# An antibody Fv against an ABM domain protein

## The starting design

The target is an ABM domain-containing protein from Actinomycetes, possibly a single domain of it.

Target sequence: MTIFQAIRYTTHPADIAENERLVRAVYDELADSAPEGFRYATLRLGDSTFLHLAAADGEPPLPSLTAFQEFRAELPRRVEAPPQRDDVLMVGNYRLL

Starting Fv, heavy and light chains: VH: QVQLVQSGAEVKKPGSSVKVSCKASGGSINNYAVSWVRQAPGQGLEWMGWIIAAYDTANYAQKFQGRVIITADESSNTAYMELNSLKSEDTAVYYCAKILDDDDSDPYTELLGGIGIWGQGTMVTVSS VL: DIVLTQTPLSLPVSLGDQASISCRSSQSLVIFLFPSDLHWYLQKPGQSPKLLIYKVSNRYSGVPDRFSGSGSGTDFTLKISRVEAEDLGVYFCSQISVNWIITFGAGTKLELK

Predicted starting complex, target first:
Amino acid sequence: MTIFQAIRYTTHPADIAENERLVRAVYDELADSAPEGFRYATLRLGDSTFLHLAAADGEPPLPSLTAFQEFRAELPRRVEAPPQRDDVLMVGNYRLL
Amino acid sequence: QVQLVQSGAEVKKPGSSVKVSCKASGGSINNYAVSWVRQAPGQGLEWMGWIIAAYDTANYAQKFQGRVIITADESSNTAYMELNSLKSEDTAVYYCAKILDDDDSDPYTELLGGIGIWGQGTMVTVSS
Amino acid sequence: DIVLTQTPLSLPVSLGDQASISCRSSQSLVIFLFPSDLHWYLQKPGQSPKLLIYKVSNRYSGVPDRFSGSGSGTDFTLKISRVEAEDLGVYFCSQISVNWIITFGAGTKLELK
């Protein structure tokens, strides 16, 4: 069963570069492990807002990745407010997820 | 071993405030998140908020936004929960609790762990 | 906020029975940023709650192996293979959401018939 999620947060201006570095490390690890049935994108919106979009068939692979554990460590310190999980209704998708 | 010892029972009038203390021993309060949970007589558990003292960061349940203030004082190794504008329905046992620390991992990734250590509870009675 | 719905609210048993308690979440607890973690607590009268099962299926220190947790997505189950007198009380499920909000189920009272 495919699961879709959208997560949004805004970092402090001083933490943008560190957050991007940590996110890029996750994508480097994903490129190495190449998990099946997982689609994932992270977008920076304007200055310091990040949007993570994911689709997974079954268990998502992120919790087991060392880079993801490092990314989410101290995430509470980097954000201006707790991340927001948006309810997702897929209205359309063309080669993104 | 970490223990959490809370301040004693309080009787309050409606419209007043209460501040419950939670003193940690056996470890620095900076090394973990502290949650506050209450339980009205005969009712279930209701989460109020948590604090990560090392980041001076707190988060609150929407129901308590604007009425609750959670703080921590590293020098006294004590967390506090202040609830303002008390009403009779705020009569409850108030617990502080430590998020589970089940290995040597970064204490801040433990936010997702279960609540492993609970204080003894503080009865707050609000009566007119 | 994620609502946890426990069933049943009251579970009468005889000692030695197998017991099963359900916890259903209003949203999937599968989260790519913060893995959803579903926990189980037991509260006996006059006591603080005690952690039984953390992260769906892991028994906390000192919890007997007759307790097991399972589930994923929105549906989670706590099972007791053979109920003993010390197991009576109120069981709560709990979760932490991606925005660091903790919620509890309403509780299931495990009691003698």

Numbering is sequential along each chain. Binder residues are marked heavy or light, and all others belong to the target. The structures and binding effects are computed, so however plausible they look, none has been measured.

The light chain makes most of the starting contacts. In CDR-L1, light V30 and F32 hydrogen-bond through their backbones to target Q5, while light L33 sits in a pocket between strand residues I7 and H52 and helix residues F68 and F71. In CDR-L3, light W100 rests on target P76, V79, P82 and P83. Heavy Y55 and D106 meet the target's helix around A73 to P76.

Each candidate is compared with its parent, the best design up to that point.

## CDR-L1 and the pocket between sheet and helix

The first candidate combines heavy T57K and light L33F. Heavy T57 only grazes target P76, and light L33 fills the pocket just described. The pair is predicted to make a better binder and becomes the parent. Heavy K57 reaches the backbone of target P76 and V79 with hydrogen bonds, while light F33 keeps the pocket contacts and adds a backbone hydrogen bond to target R72. Lysine's reach and a ring among aromatic neighbours could both help.

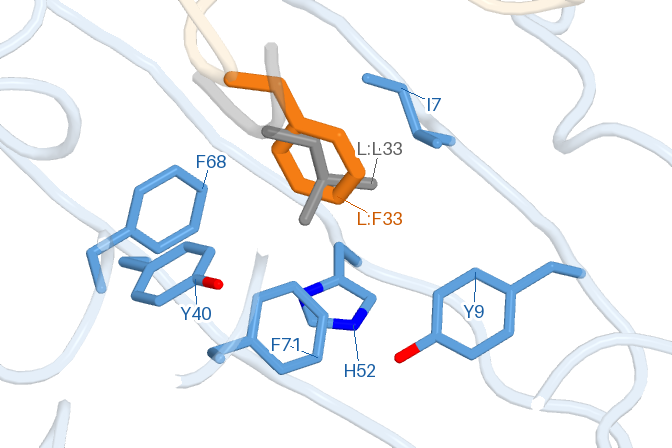
Light L33F among target I7, H52, F68 and F71, with the old side chain gray, the new one orange and the target's residues blue. Each close-up shows one of several predicted models, with close polar atoms joined by dashes; the discussion ignores those that don't recur across predictions.

Light F33I and F34M come next, where light F33 occupies the pocket and light F34 brushes target P63 and R72. It would seem that they leave predicted affinity lower, so the parent stays. Light M34 finds target L75 and P83, but light I33 loses F68, F71 and the bond to R72. A short, branched side chain probably cannot span the pocket from sheet to helix.

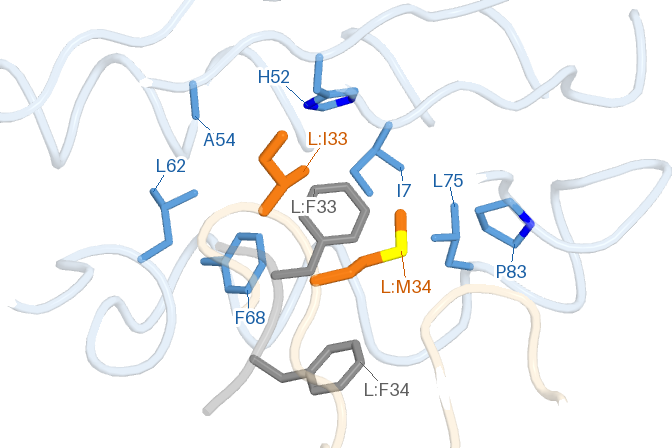
Light F33I and F34M near target I7, H52, F68, L75 and P83.

Heavy G114A is paired with light F32I. The glycine has no lasting target contact, while light F32 lies against target Q5, I7, H52, A54, P60 and L62. On balance, predicted binding is unaffected, and the parent is kept. Heavy A114 stays clear of the target. Light I32 keeps the backbone bond to Q5 and shifts toward I3, F38, A55 and A56, while light F33 trades F71 for Q5 and Y40. This surface seems to accept more than one hydrophobic shape.

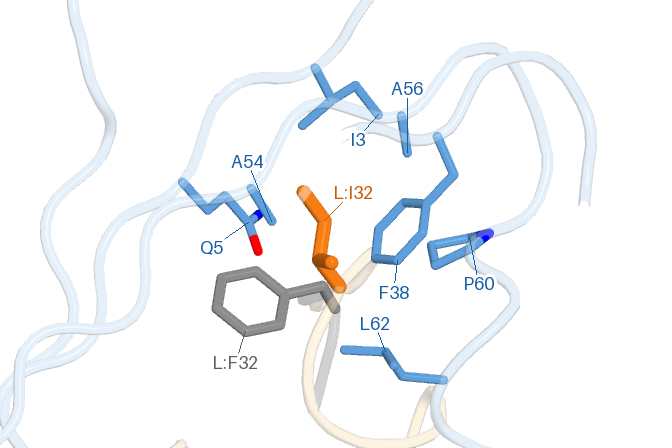
Light F32I near target I3, Q5, F38, A54 and P60.

## CDR-L3 and the flanks of the pocket

Another candidate carries light F34M and W100Y. Light F34 has only its faint contacts with target P63 and R72, while light W100 covers the proline-rich patch from P76 to P83. The predicted verdict is strongly destabilizing for binding, and both are dropped. The complex has no reliable modelled arrangement. Since light F34M allowed one earlier, suspicion falls on losing tryptophan's broad ring.

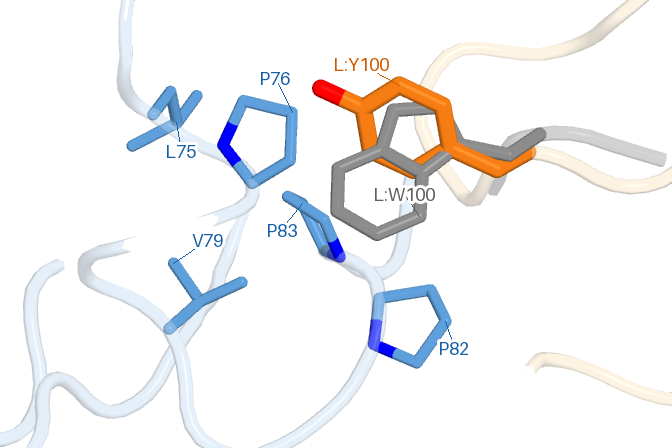
Light W100Y beside target L75, P76, V79, P82 and P83.

Light V30L and W100F alter the valine that touches target P60 and bonds to Q5, along with the same tryptophan. All told, this variant is predicted to bind far more weakly and is set aside. Again, the Fv cannot be placed with confidence. A smaller ring may cover the prolines poorly, though a longer leucine could also crowd the target's strand.

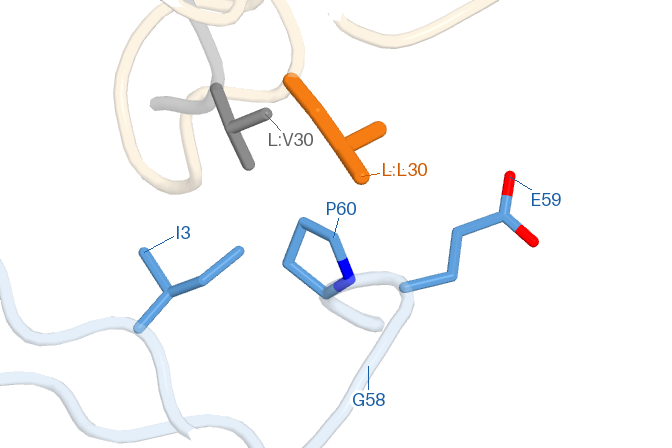
Light V30L beside target I3, G58, E59 and P60.

Light F32P and F34Y replace the ring lying on the target's sheet and the one skimming P63 and R72. The combination is predicted to be highly unfavorable for binding and is not kept. No dependable structure emerges. Proline lacks an amide hydrogen and constrains the backbone, so it may disrupt the pairing with target Q5, but its effect is not isolated.

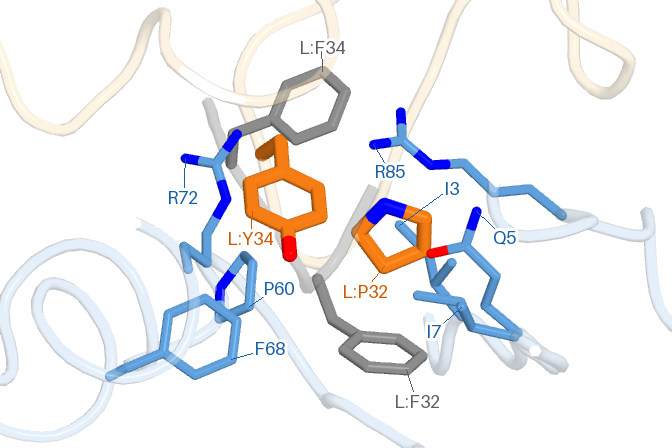
Light F32P and F34Y with target Q5, I7, P60, F68 and R72.

## The heavy-chain loops and the helix

Heavy Y108I changes a tyrosine resting on target R72 and P76, and light F33L returns the pocket residue to leucine. This is likely a poorer binder than the parent, which is retained. Heavy I108 keeps its contacts and adds target A73, and light Q27 and I31 engage R85. Light L33, however, loses target F71 and the bond to R72, again suggesting that the pocket prefers phenylalanine.

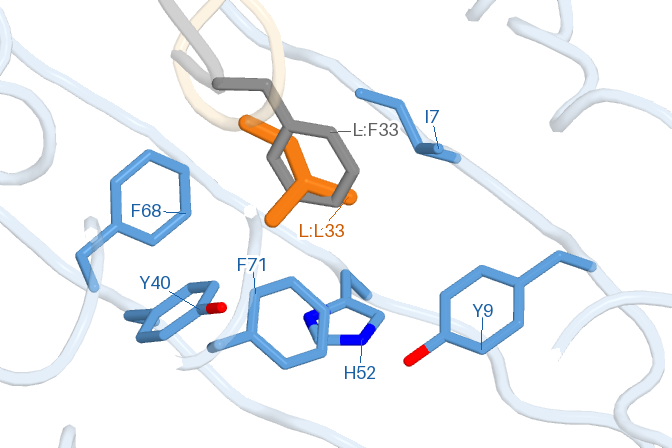
Light F33L among target I7, Y9, H52, F68 and F71.

Heavy Y55R and light V98E put charges where the tyrosine meets target E74 and R77 and the valine meets I7 and R85. They appear to leave predicted affinity much lower and are discarded. The binding geometry is too uncertain to give contacts. Arginine near target R77 and a carboxylate against hydrophobic I7 are both plausible costs.

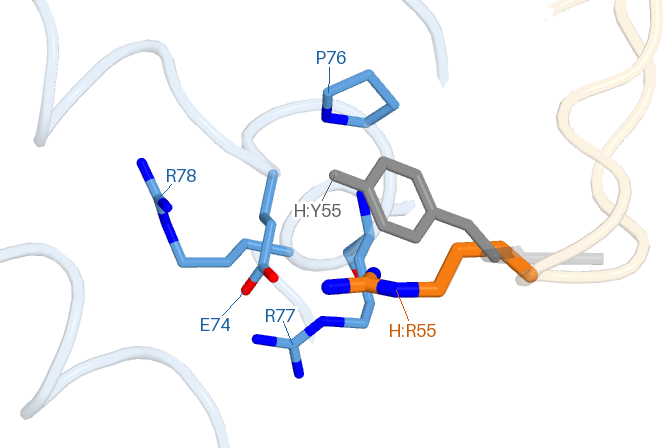
Heavy Y55R, with the variant laid onto the earlier design's pose, near target E74, P76, R77 and R78.

Heavy Y108K is tried with light I31N. The tyrosine lies on target R72 and P76, while the isoleucine has only glancing contact with Q5, I7, P60 and R85. The upshot is improved predicted binding, and this becomes the parent. Heavy K108 has no persistent target contact, and light N31 remains peripheral. Heavy L112 now touches target P76 and light W100 adds L75, so neighbours may be settling better, but the edited residues' own contacts do not explain the gain.

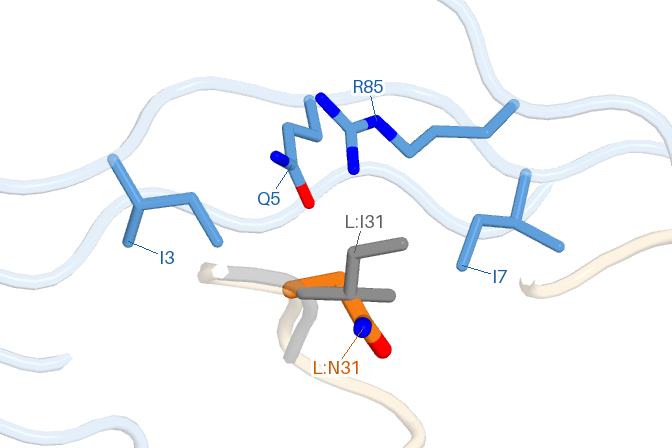
Light I31N near target I3, Q5, I7 and R85.

## CDR-H3 and the pocket

The next candidate has heavy E110G and light F33Q. The glutamate just reaches target R72 and A73, and the phenylalanine contacts I7, Y9, H52, F68 and F71 and bonds to R72. The computed verdict is strongly destabilizing for binding, and neither edit is kept. Heavy G110 is out of contact, and light Q33 retains only target F68. A polar amide probably suits this largely hydrophobic pocket badly, and glycine may also loosen CDR-H3.

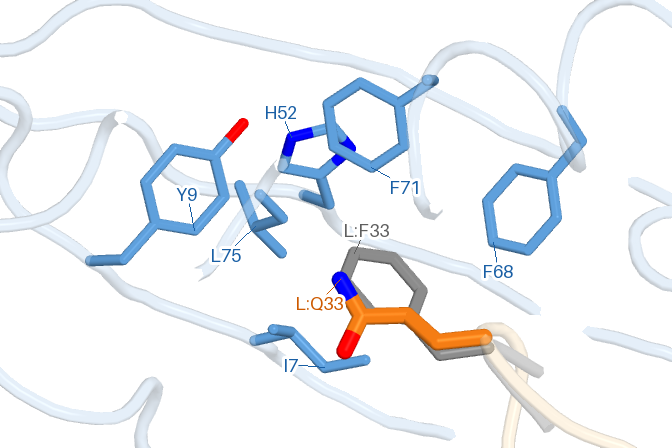
Light F33Q among target I7, Y9, H52, F68 and F71.

Heavy D106E lengthens a residue that by now has no regular target contact, and light F33M replaces the same pocket ring. Overall, the variant is predicted to bind no differently, so the parent stands. Heavy E106 remains uninvolved. Light M33 loses target Y9 and F71 but holds I7, H52, F68 and the bond to R72. Long, flexible and hydrophobic, methionine may imitate the ring better than the branched residues do.

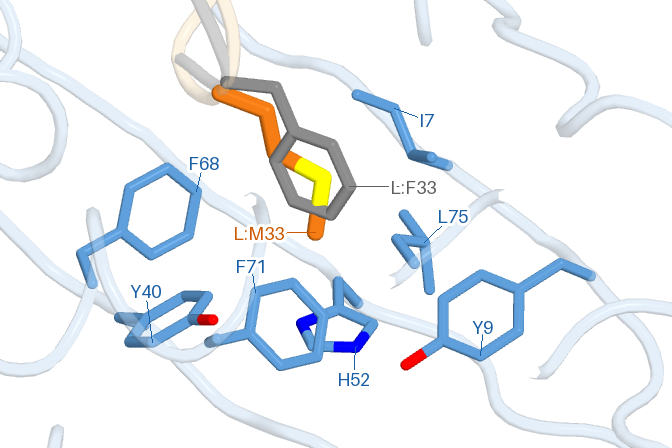
Light F33M among target I7, Y9, H52, F68 and F71.

## Around target R72, P76 and R77

Heavy Y55R is now tested alone, replacing the ring against target E74 and R77. It is predicted to be highly unfavorable for binding and is rejected. The arginine forms a salt bridge with target D15 and bonds to the backbone of R77, as heavy N30 also contacts R77 through a backbone bond. However, heavy K57 loses its bond to target P76, and light S28 loses its bond to R85. The new interactions seem to come at the cost of shifting the wider interface.

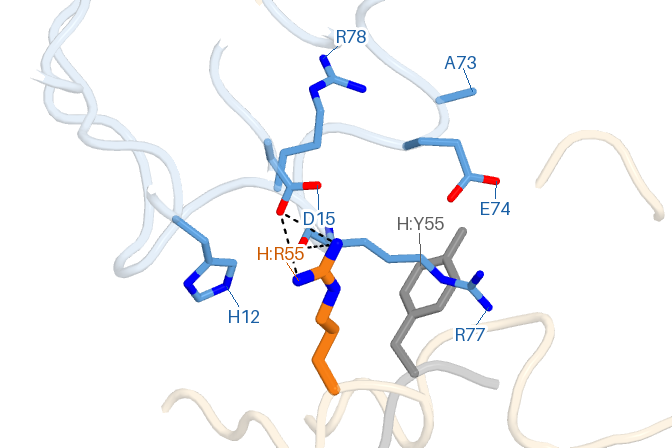
Heavy Y55R near target D15, E74, R77 and R78.

Heavy E110D and light F34Y both concern target R72, which the glutamate grazes, along with A73, and the phenylalanine leans on. The result is likely a better binder and is the new parent. Heavy D110 forms a salt bridge with R72, and light Y34 keeps the ring contact. The shorter acid may position its charge better, though the edits are not separated. Tyrosine's acceptance here also points to proline as the trouble in light F32P with F34Y.

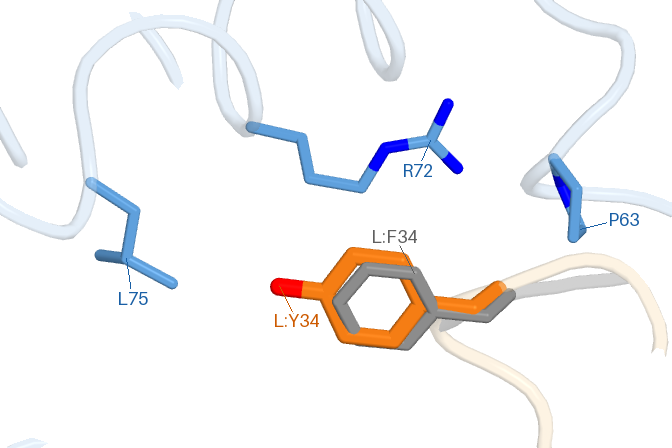
Light F34Y beside target P63, R72 and L75.

Heavy I52M and L111N change an isoleucine resting on target P76 and a leucine in marginal contact with A73. Predicted affinity seems to end up lower, and the parent is unchanged. Heavy M52 still meets P76, while heavy N111 has no sustained contact. Such small differences hardly explain the loss, although greater flexibility or weaker packing within the loops might.

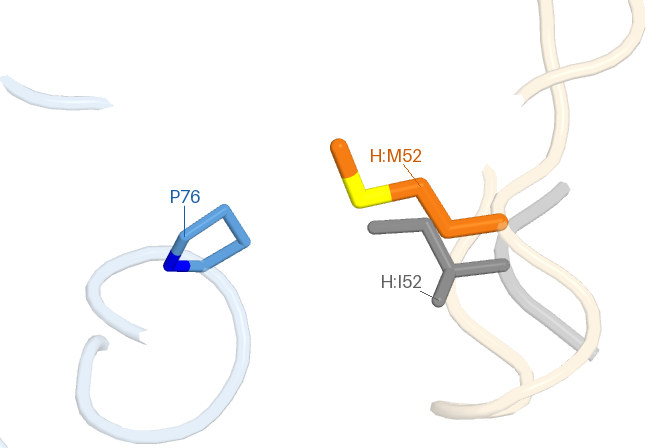
Heavy I52M beside target P76.

Heavy L112R alone replaces a leucine that touches target P76. The bottom line is improved predicted binding, and the edit is carried forward. The arginine makes no stable contact with the target, so contacts do not account for the improvement. An effect on loop shape or solvent exposure is possible.

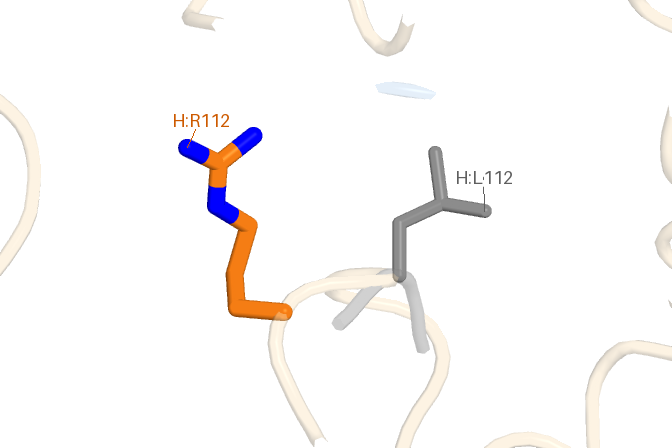
Heavy L112R, with the old binder laid onto the new pose and no target residue close enough to be drawn.

Heavy Y55R is combined with light V30H. The tyrosine lies on target R77, and the valine contacts I3 and P60 and bonds to Q5. The prediction is strongly destabilizing for binding, so the parent remains. Light H30 adds target M1 and a backbone bond to R85, and heavy R55 bonds to the backbone of R77. But heavy K57 loses its hold on P76, and light F32 loses I3. The disturbance at P76 echoes heavy Y55R alone, so the histidine's own effect is unclear.

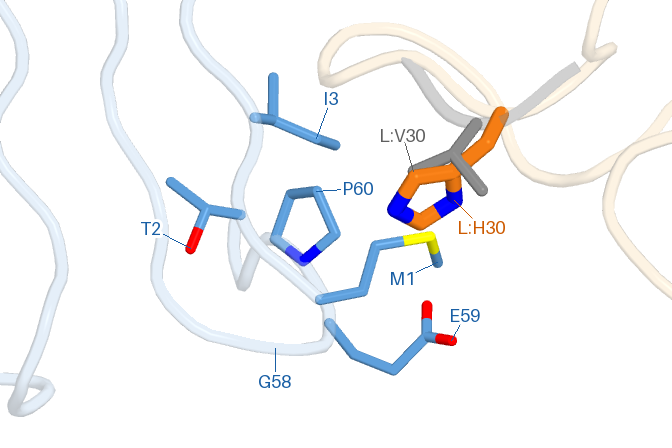
Light V30H near target M1, I3, E59 and P60.

## The resulting design

The best design carries heavy T57K, Y108K, E110D and L112R with light I31N, L33F and F34Y. It is predicted to bind far better than the start, with a confidently modelled interface.

Final Fv: VH: QVQLVQSGAEVKKPGSSVKVSCKASGGSINNYAVSWVRQAPGQGLEWMGWIIAAYDKANYAQKFQGRVIITADESSNTAYMELNSLKSEDTAVYYCAKILDDDDSDPKTDLRGGIGIWGQGTMVTVSS VL: DIVLTQTPLSLPVSLGDQASISCRSSQSLVNFFYPSDLHWYLQKPGQSPKLLIYKVSNRYSGVPDRFSGSGSGTDFTLKISRVEAEDLGVYFCSQISVNWIITFGAGTKLELK

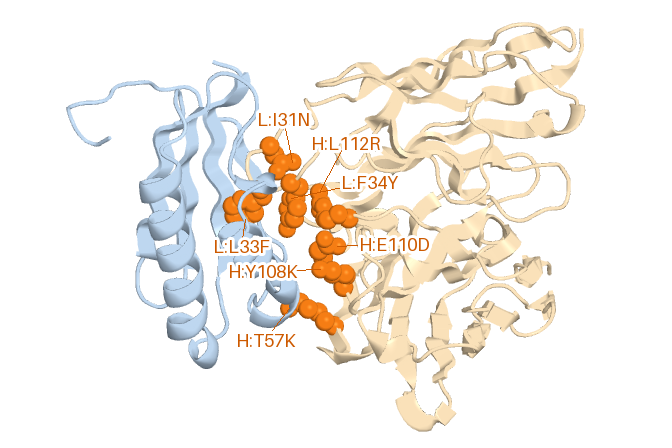
The whole final complex, with the target pale blue, the binder pale orange and side chains that differ from the start as orange spheres.

## What this target wants

The predictions favor a hydrophobic CDR-L1, held by backbone bonds from light V30 and F32 to target Q5 and from light S28 to R85. Light 33 does best as phenylalanine in the pocket of target I7, Y9, H52, F68 and F71. Methionine appears tolerable there, while candidates with leucine, isoleucine or glutamine fare worse. Light 32 suits phenylalanine or isoleucine, and light 34 suits an aromatic ring against target R72.

Around target P76, the predictions favor tryptophan at light 100, lysine at heavy 57 to reach the backbone, and tyrosine at heavy 55 against R77. CDR-H3 accepts lysine at heavy 108 and benefits from arginine at heavy 112, neither through direct contact. Aspartate at heavy 110 may help, although its salt bridge is not among the final design's main contacts.

The clearest edit to avoid is heavy Y55R, which is predicted to weaken binding despite its new bonds. Smaller rings at light 100, proline at light 32, larger residues at light 30 and glutamate at light 98 also look risky, though each is seen only alongside another edit.